Mutating a nanobody against transcription elongation factor GreA

The starting design is a 114-residue nanobody set against GreA, a bacterial transcription elongation factor, here from the Terrabacteria group and possibly a single domain. Every structure and every change in binding described here is a computed prediction, with no measurement behind it.

Target: MDSDEVSIGKTVTFVELPDGDEEEYTIVGSAEADPFSGKISNDSPIAQALIGKVKGDEVTITTPGGDMLVKIVRVEQA

Starting nanobody: QVQLVESGGGLVQVGGSLRLSCVVSGSTFRGKLVGWYRQAPGKRREMVADISDLVGTNYAGSVKGRFTISRDNAKKTSYLQMNNVKPEDTGVYYCRLGRRNSYWGQGTQVTVSS

Co-folded model of the target and the binder:
């Protein structure tokens, strides 16, 4: 698989800038979501913002708590 | 250094309401996953609800429609609003912060009486 775009079925690692910890989630369908097990819905705010992006992208995510800036560190086939 | 302190537990009548709070100190809060769990005597600890700004909210089927999880980032606090409580809601309620490096509170007892 040559594609490194974030999509459903991928495991994405990202970090909140400037000082956040790395977070790793696998993007799944909404019926399979289990965030504490590392599975997030493709409908989630983070998945919606990251789908179509690639490693190295800095992405602004709009959330109810305000905007968050994250950087994609790694994209892997799940 | 990281502390999670649950409060708001106590005795509540069947059909009543109770609001639990989890205050976090010593850690960042925004962007982290917060979960509420409960454990009745002789049972395994079970997820009740979780929330993060990034992933939204999730509820266990047994509490959906009755409980509401929320958070206040400025106060580093999560709330669990428990409505229409049932005897099976009795247990110790714990909050959990973070997925990869989880921190847990000491718990607050909720007892539902008929």
């Amino acid at each position: 698989m040559d594609s490194d775009e974030v999509s459903i079925g991928k495991t994405v690692t990202f970090v909140e800038l400037p000082d956040g910890d790395e977070e790793e989630y696998t993007i799944v369908g909404s019926a399979e979501a289990d965030p504490f097990s590392g599975k997030i819905s493709n409908d989630s705010p983070i998945a919606q913002a990251l789908i179509g992006k690639v490693k190295g992208d800095e992405v602004t995510i709009t959330t109810p708590g305000g905007d968050m800036l994250v950087k994609i560190v790694r994209v892997e086939q799940a | 250094q990281v502390q999670l302190v649950e409060s708001g537990g106590g005795l509540v009548q069947v059909g009543g309401s109770l609001r639990l709070s989890c205050v976090v100190s010593g850690s960042t809060f925004r962007g982290k996953l917060v979960g509420w769990y409960r454990q009745a005597p002789g049972k395994r600890r079970e997820m009740v609800a979780d929330i993060s700004d990034l992933v939204g909210t999730n509820y266990a089927g047994s509490v959906k429609g009755r409980f509401t999880i929320s958070r206040d980032n400025a106060k580093k606090t999560s709330y669990l609003q428990m409505n229409n409580v049932k005897p099976e809601d009795t247990g110790v309620y714990y909050c959990r912060l973070g997925r990869r490096n989880s921190y847990w509170g000491q718990g607050t007892q909720v007892t539902v009486s008929s």

Numbering runs sequentially along each chain, not by an antibody scheme. The nanobody's Leu33, Asp50, Val55, Asn58, Arg96 and Arg99 gather around the target's helical Pro35 and Phe36. Its Leu54 lies among target residues Phe14, Ile46, Ile61 and Met68, and its Arg30 forms a salt bridge with the target's Glu16. All mutations are in the nanobody, and each mutant is compared with the working design, the best so far.

1. Leu33 in CDR1 rests on the target's Pro35 and Phe36, and Asp53 in CDR2 on its Thr63. What does Leu33Phe/Asp53Leu do? The mutant is predicted to bind worse and is set aside. It has no reliable pose, so neither the bulkier ring nor the lost carboxylate can be singled out.

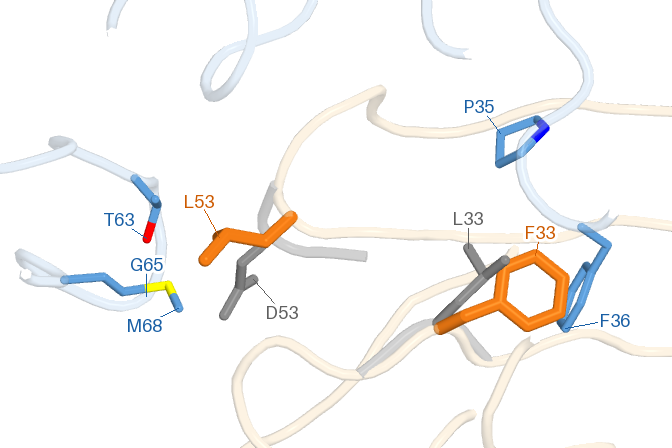
Leu33Phe/Asp53Leu laid onto the starting pose near Pro35, Phe36 and Thr63, with old side chains gray, new ones orange and target residues blue. Each close-up shows one of several predicted models, with close polar atoms joined by dashes; the discussion ignores those that don't recur across predictions.

2. Asp50 in CDR2 lies against the target's Phe36. How does Asp50Thr compare? Predicted affinity is about the same, so Asp50 stays. Threonine touches both Pro35 and Phe36, suggesting that this contact does not need a charge.

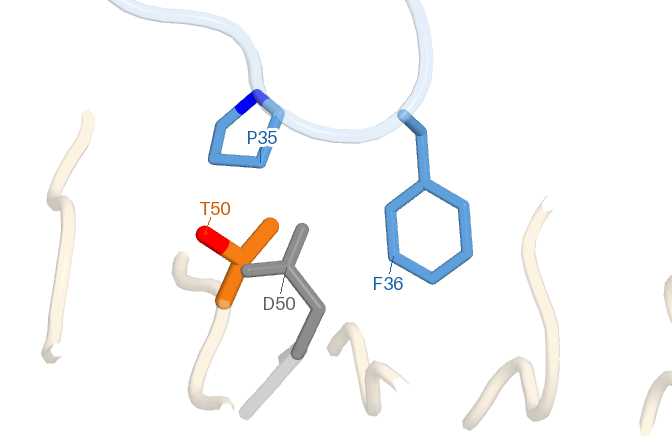
Asp50Thr beside the target's Pro35 and Phe36.

3. Leu54 in CDR2 contacts the target's Phe14, Ile46, Ile61 and Met68, with a backbone hydrogen bond to Ile46. What follows from Leu54Ile? Predicted binding hardly moves, and leucine is retained. Isoleucine loses Ile61 but keeps the rest, so this hydrophobic pocket seems to accept either shape.

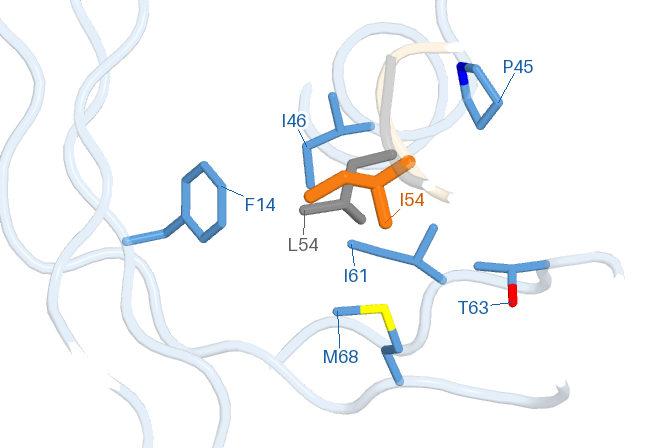
Leu54Ile among the target's Phe14, Ile46, Ile61 and Met68.

4. Asn58 in CDR2 touches the target's Pro35, while Arg100 in CDR3 only grazes its Glu22. How does Asn58Met/Arg100Leu fare? It is predicted to bind better and becomes the working design. Met58 meets Phe36, and Leu100 lies along the target's strand at Glu23 and Glu24. Elsewhere, the nanobody's Lys32 reaches the target's Asp21, while Leu54 loses its backbone bond. Closer packing may explain the gain, but the two mutations share the credit.

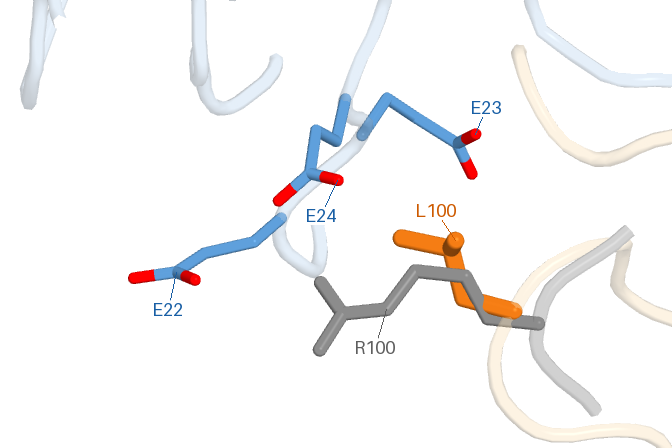
Arg100Leu beside the target's Glu22, Glu23 and Glu24.

5. Asp53 now skims the target's Thr63 to Gly65 loop, and Arg99 in CDR3 hydrogen-bonds to the backbone of its Glu24 and Ser37. What is the effect of Asp53Glu/Arg99Val? Predicted affinity rises, and both mutations are carried forward. The longer Glu53 hydrogen-bonds to Thr63 and the Gly65 backbone. Val99 nestles against the target's Glu23, Tyr25 and Phe36, its backbone bonding to Glu23, and Leu54 regains its bond to Ile46. Extra reach at 53 and compactness at 99 may both help.

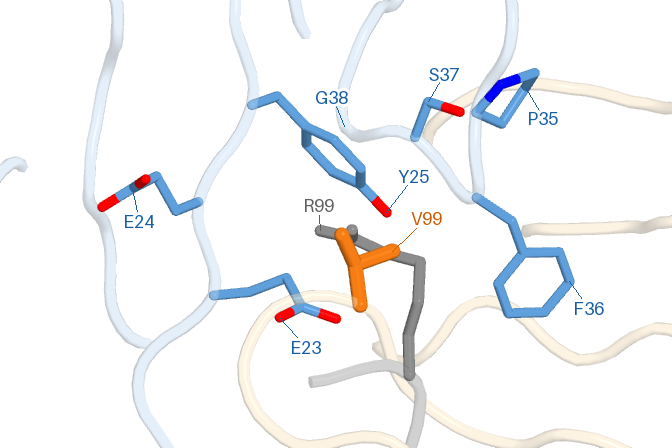
Arg99Val with the target's Glu23, Glu24, Tyr25, Phe36 and Ser37.

6. Lys32 in CDR1 forms a salt bridge with the target's Asp21, and Val55 in CDR2 sits against its Tyr25, Pro35 and Ile40. Where does Lys32Ala/Val55Ala lead? The predicted effect is strongly negative, and the mutant is dropped. No dependable pose emerges. Alanine removes a charge pair at one site and hydrophobic bulk at the other, and either loss could be responsible.

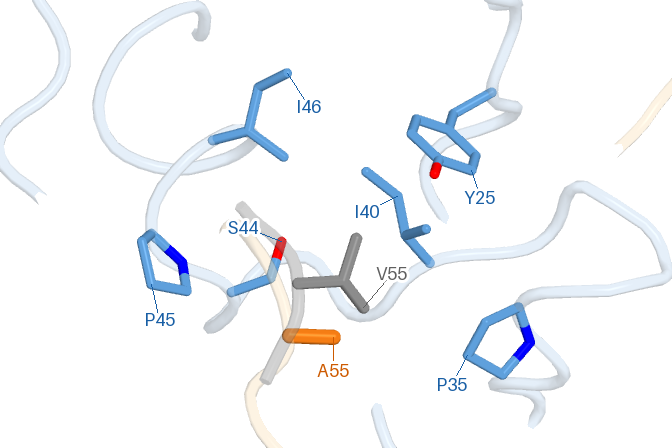
Val55Ala laid onto the working design's pose near the target's Tyr25, Pro35 and Ile40.

7. Arg30 in CDR1 now hydrogen-bonds to the backbone of the target's Asp67 and leans on its Met68. What happens with Arg30Gly? This is a poorer predicted binder, so arginine stays. Glycine only brushes the target's Glu16 and Met68, and the loss of both bond and packing probably accounts for the decline.

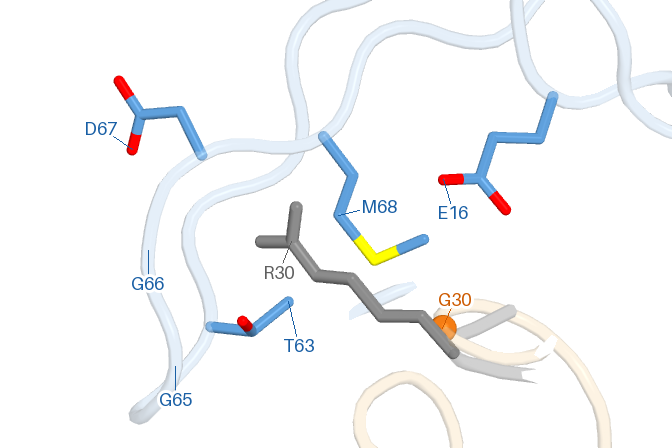
Arg30Gly near the target's Glu16, Asp67 and Met68.

8. With Arg30 still on the target's Asp67 and Met68, how does Arg30Val do? Predicted affinity falls sharply, and valine is rejected. It touches Met68 but cannot supply the hydrogen bond, and the nanobody's Val99 loses its packing on the target's Glu23. The contacts do not clearly explain why valine costs more than glycine.

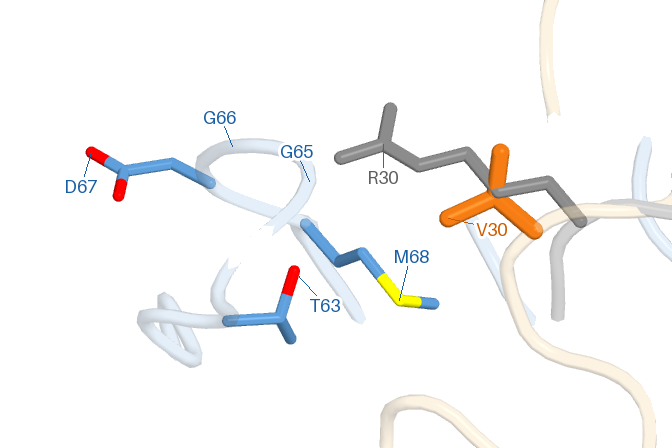
Arg30Val near the target's Asp67 and Met68.

9. Leu33 covers the target's Pro35 and Phe36, while Leu100 runs along its Glu22 to Glu24, bonding through the backbone to Glu23. What comes of Leu33Gln/Leu100Arg? The predicted effect is negative, and both leucines remain. Gln33 bonds to the Phe36 backbone but leaves Pro35. Arg100 forms a salt bridge with Glu24 but gives up Glu22 and Glu23, and Leu54 loses its backbone bond. The new polar contacts apparently do not repay these losses.

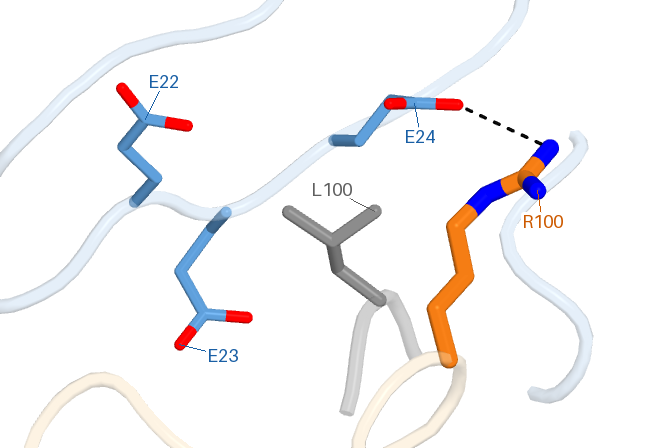
Leu100Arg beside the target's Glu22, Glu23 and Glu24.

10. Arg30 engages the target's Asp67 backbone and Met68. How does Arg30Lys, which keeps the charge, compare? It is predicted to bind worse and is not kept. Lysine rests on Met68 without bonding to Asp67, and Val99 again loses its packing on the target's Glu23. Arginine's reach and guanidinium group seem to matter beyond charge alone.

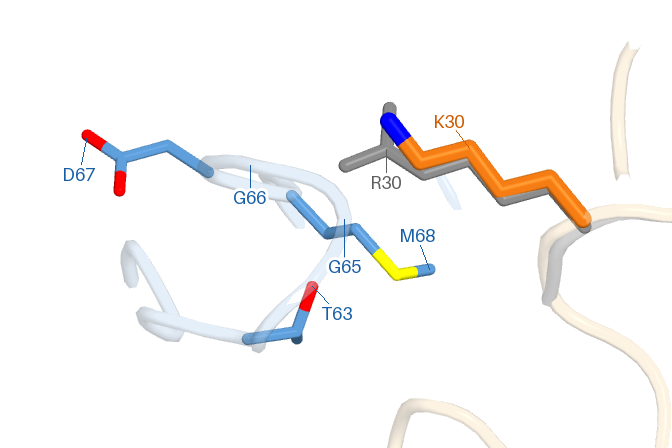
Arg30Lys near the target's Asp67 and Met68.

11. Thr28 in CDR1 just reaches the target's Asp21, and Asp50 now touches its Pro35 and Phe36. What does Thr28Ile/Asp50Trp bring? The predicted effect is roughly neutral, leaving the working design unchanged. Ile28 stays peripheral, Trp50 meets the same partners as aspartate, and the nanobody's Met58 loses Pro35. Position 50 looks tolerant, although opposing effects could be cancelling.

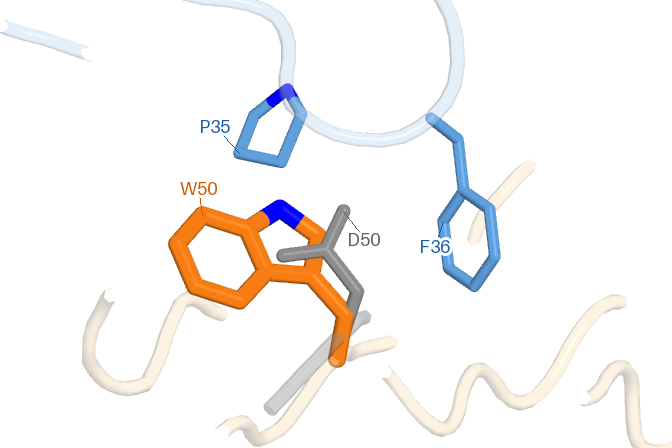
Asp50Trp beside the target's Pro35 and Phe36.

12. Gly31 in CDR1 makes only faint contact with the target's Glu16 and Met68. What is the result of Gly31His? The mutant is a better predicted binder and takes over as the working design. His31 presses against the target's Glu16, Gly20 and Met68 and hydrogen-bonds to its Asp21 backbone, while the nanobody's Thr28 also gains a bond to Asp21. The polar ring probably fills space that glycine left empty.

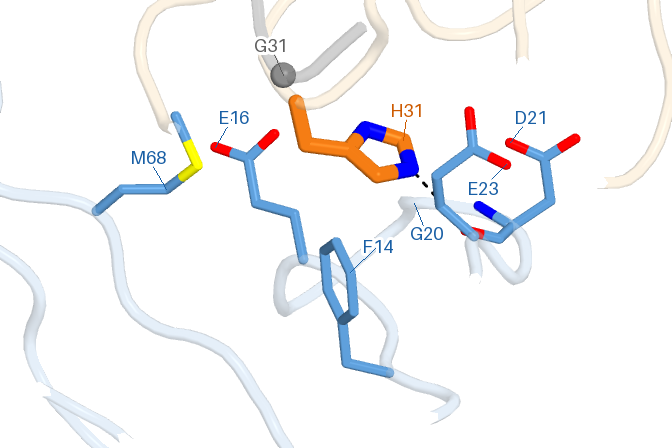
Gly31His among the target's Glu16, Gly20, Asp21 and Met68.

13. Leu33 still lies on the target's Pro35 and Phe36. How does Leu33Glu turn out? It is predicted to bind much worse and is discarded. The model finds no convincing pose, plausibly because a carboxylate is costly to bury against nonpolar rings.

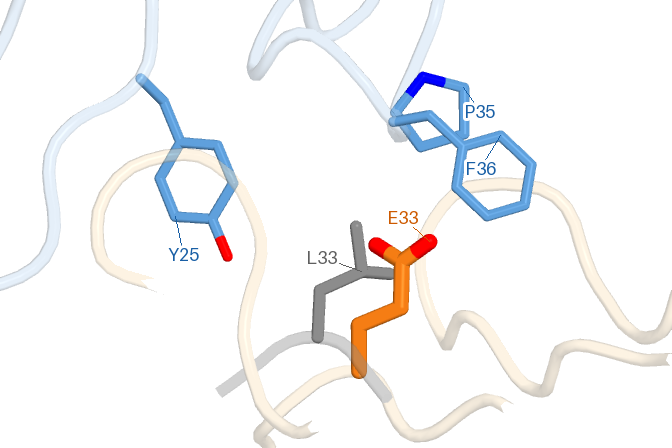
Leu33Glu near the target's Tyr25, Pro35 and Phe36.

14. Ser52 in CDR2 grazes the target's Tyr25, and Leu100 follows its Glu22 to Glu24. What about Ser52Met/Leu100Trp? Predicted affinity falls steeply, so neither mutation is adopted. Both side chains are larger and may crowd the interface, but without a trustworthy pose the cause stays open.

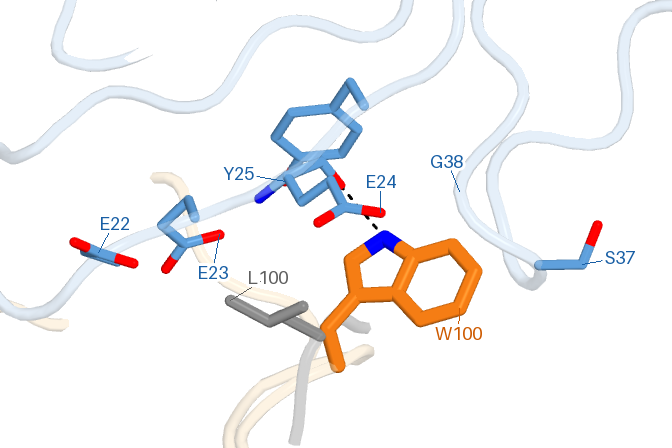
Leu100Trp near the target's Glu22, Glu23, Glu24 and Tyr25.

15. Val99 touches the target's Glu23, Tyr25 and Phe36, with a backbone bond to Glu23. What does the reversion Val99Arg do? It gives a much poorer predicted binder, and valine stays. Arginine bonds to the backbone of the target's Glu24 and Ser37 but abandons Glu23 and Tyr25. The nanobody's Leu33 also loses Pro35, and its Tyr37 loses Phe36. This single change suggests that valine contributed to the gain in mutant 5, probably by allowing a closer fit.

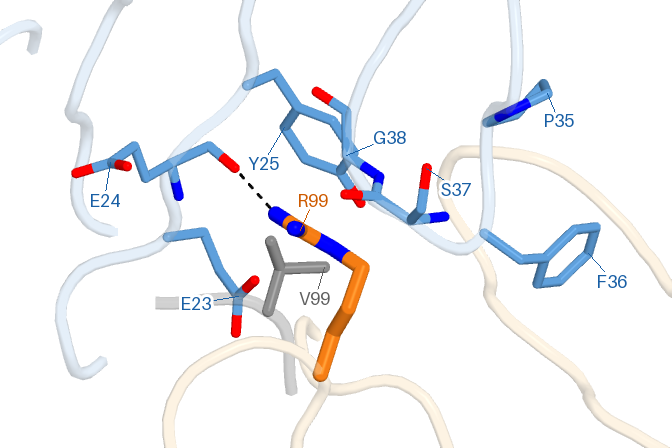
Val99Arg with the target's Glu23, Glu24, Tyr25, Phe36 and Ser37.

16. Leu33 contacts the target's Pro35 and Phe36. How does Leu33Asp fare? The predicted effect is heavily negative, and leucine is kept. As with glutamate, no credible pose results, so shortening the acid does not appear to ease its mismatch with this nonpolar patch.

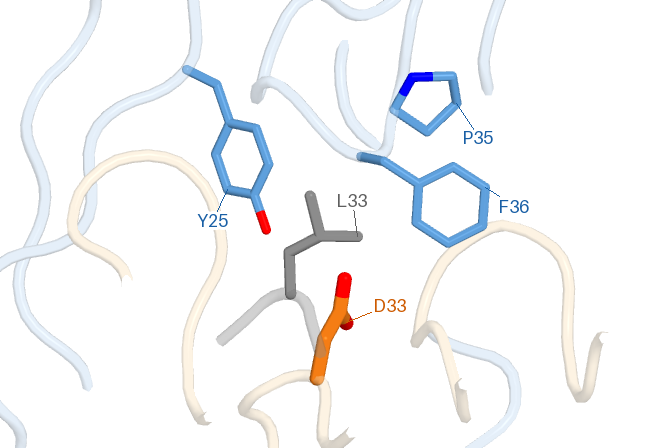
Leu33Asp near the target's Tyr25, Pro35 and Phe36.

17. Arg30 now pairs with the target's Glu16 as well as engaging its Asp67 and Met68. Glu53 bonds to the target's Thr63 and Gly65 backbone. What follows from Arg30Ile/Glu53Tyr? The mutant is predicted to bind far worse and is passed over. Ile30 touches only Gly65, and Tyr53 lies on Thr63 to Gly65 without hydrogen bonds. His31 also loses its hold on the target's Glu16 and Asp21. Dismantling this polar network is the likely cause, though the mutations cannot be weighed separately.

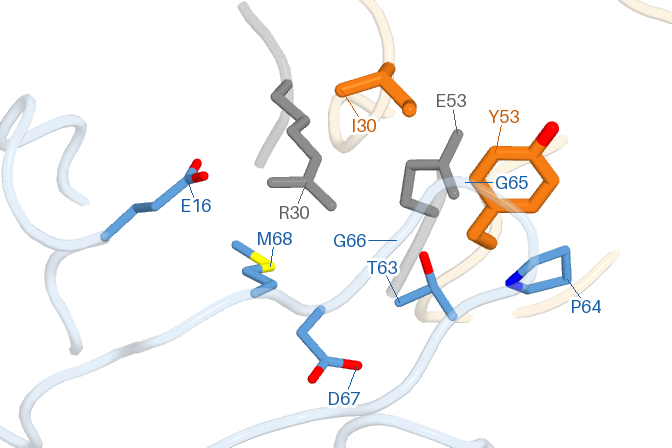
Arg30Ile/Glu53Tyr near the target's Glu16, Thr63, Pro64, Gly65, Asp67 and Met68.

18. With Leu33 on the target's Pro35 and Phe36, what does Leu33Gln do by itself? Predicted affinity falls a long way, and the working design stands. No pose can be assigned with confidence. Since glutamine is uncharged, the shared problem at position 33 appears to be polarity rather than charge alone.

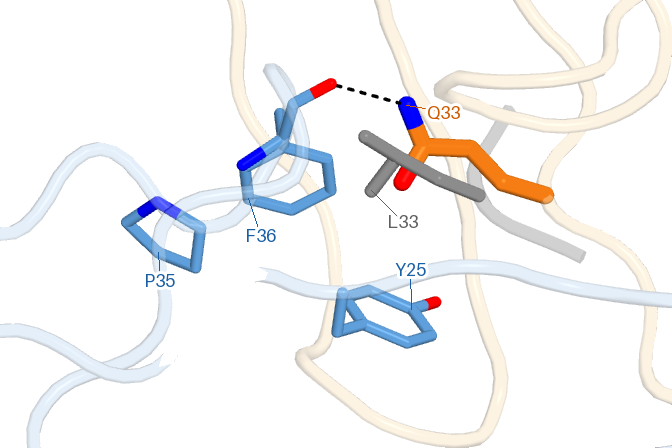
Leu33Gln near the target's Tyr25, Pro35 and Phe36.

19. Gly35 of the nanobody, in CDR1, lightly touches the target's Phe36, and Leu54 occupies the pocket of its Phe14, Ile46, Ile61 and Met68. How does Gly35Ser/Leu54Phe compare? It is a far poorer predicted binder and is not retained. Its pose is unresolved. A ring may overfill a pocket that accepts leucine and isoleucine, but the serine could also be responsible.

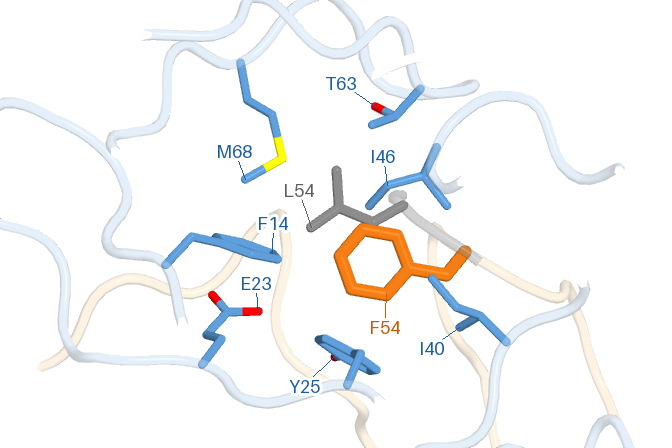
Leu54Phe among the target's Phe14, Ile46 and Met68.

The best design overall is mutant 12, carrying Gly31His/Asp53Glu/Asn58Met/Arg99Val/Arg100Leu. It is predicted to bind far better than the starting nanobody, with moderate confidence in the modelled interface.

Final nanobody: QVQLVESGGGLVQVGGSLRLSCVVSGSTFRHKLVGWYRQAPGKRREMVADISELVGTMYAGSVKGRFTISRDNAKKTSYLQMNNVKPEDTGVYYCRLGVLNSYWGQGTQVTVSS

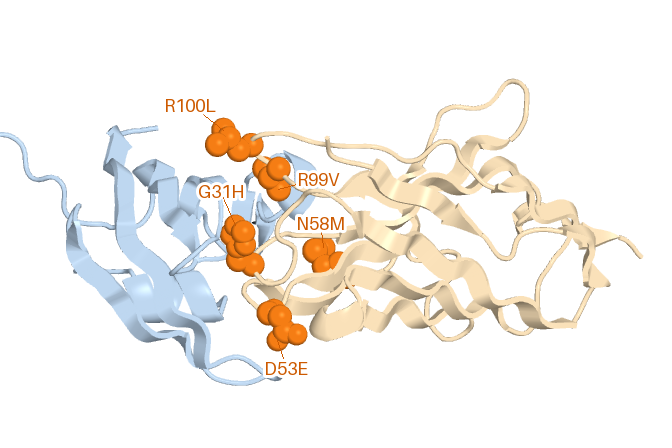
The final complex, with the target pale blue, the nanobody pale orange and side chains that differ from the start as orange spheres.

Against GreA, the predictions favor aliphatic side chains at the center of the interface. These are nanobody Leu33 on the target's Pro35 and Phe36, leucine or isoleucine at 54 in the pocket by its Phe14 and Ile46, and compact Val99 against its Tyr25 and Phe36. The nanobody's Val55, Met58 and Leu100 extend this packing, though none is tested alone.

Around that center, the predictions favor polar groups with the right reach. Nanobody Arg30 spans the target's Glu16 and Asp67 backbone, and His31 fills the space by its Glu16, Gly20 and Asp21. With less direct support, nanobody Lys32 suits the target's Asp21, and Glu53 its Thr63 loop. Nanobody position 50 appears permissive.

The predictions argue against polar or acidic residues at nanobody position 33, against replacing Arg30 even with lysine, and against arginine at 99, acidic though the nearby target strand is. Added bulk at 33, 35, 52, 54 or 100 also calls for caution, although that evidence comes only from double mutants.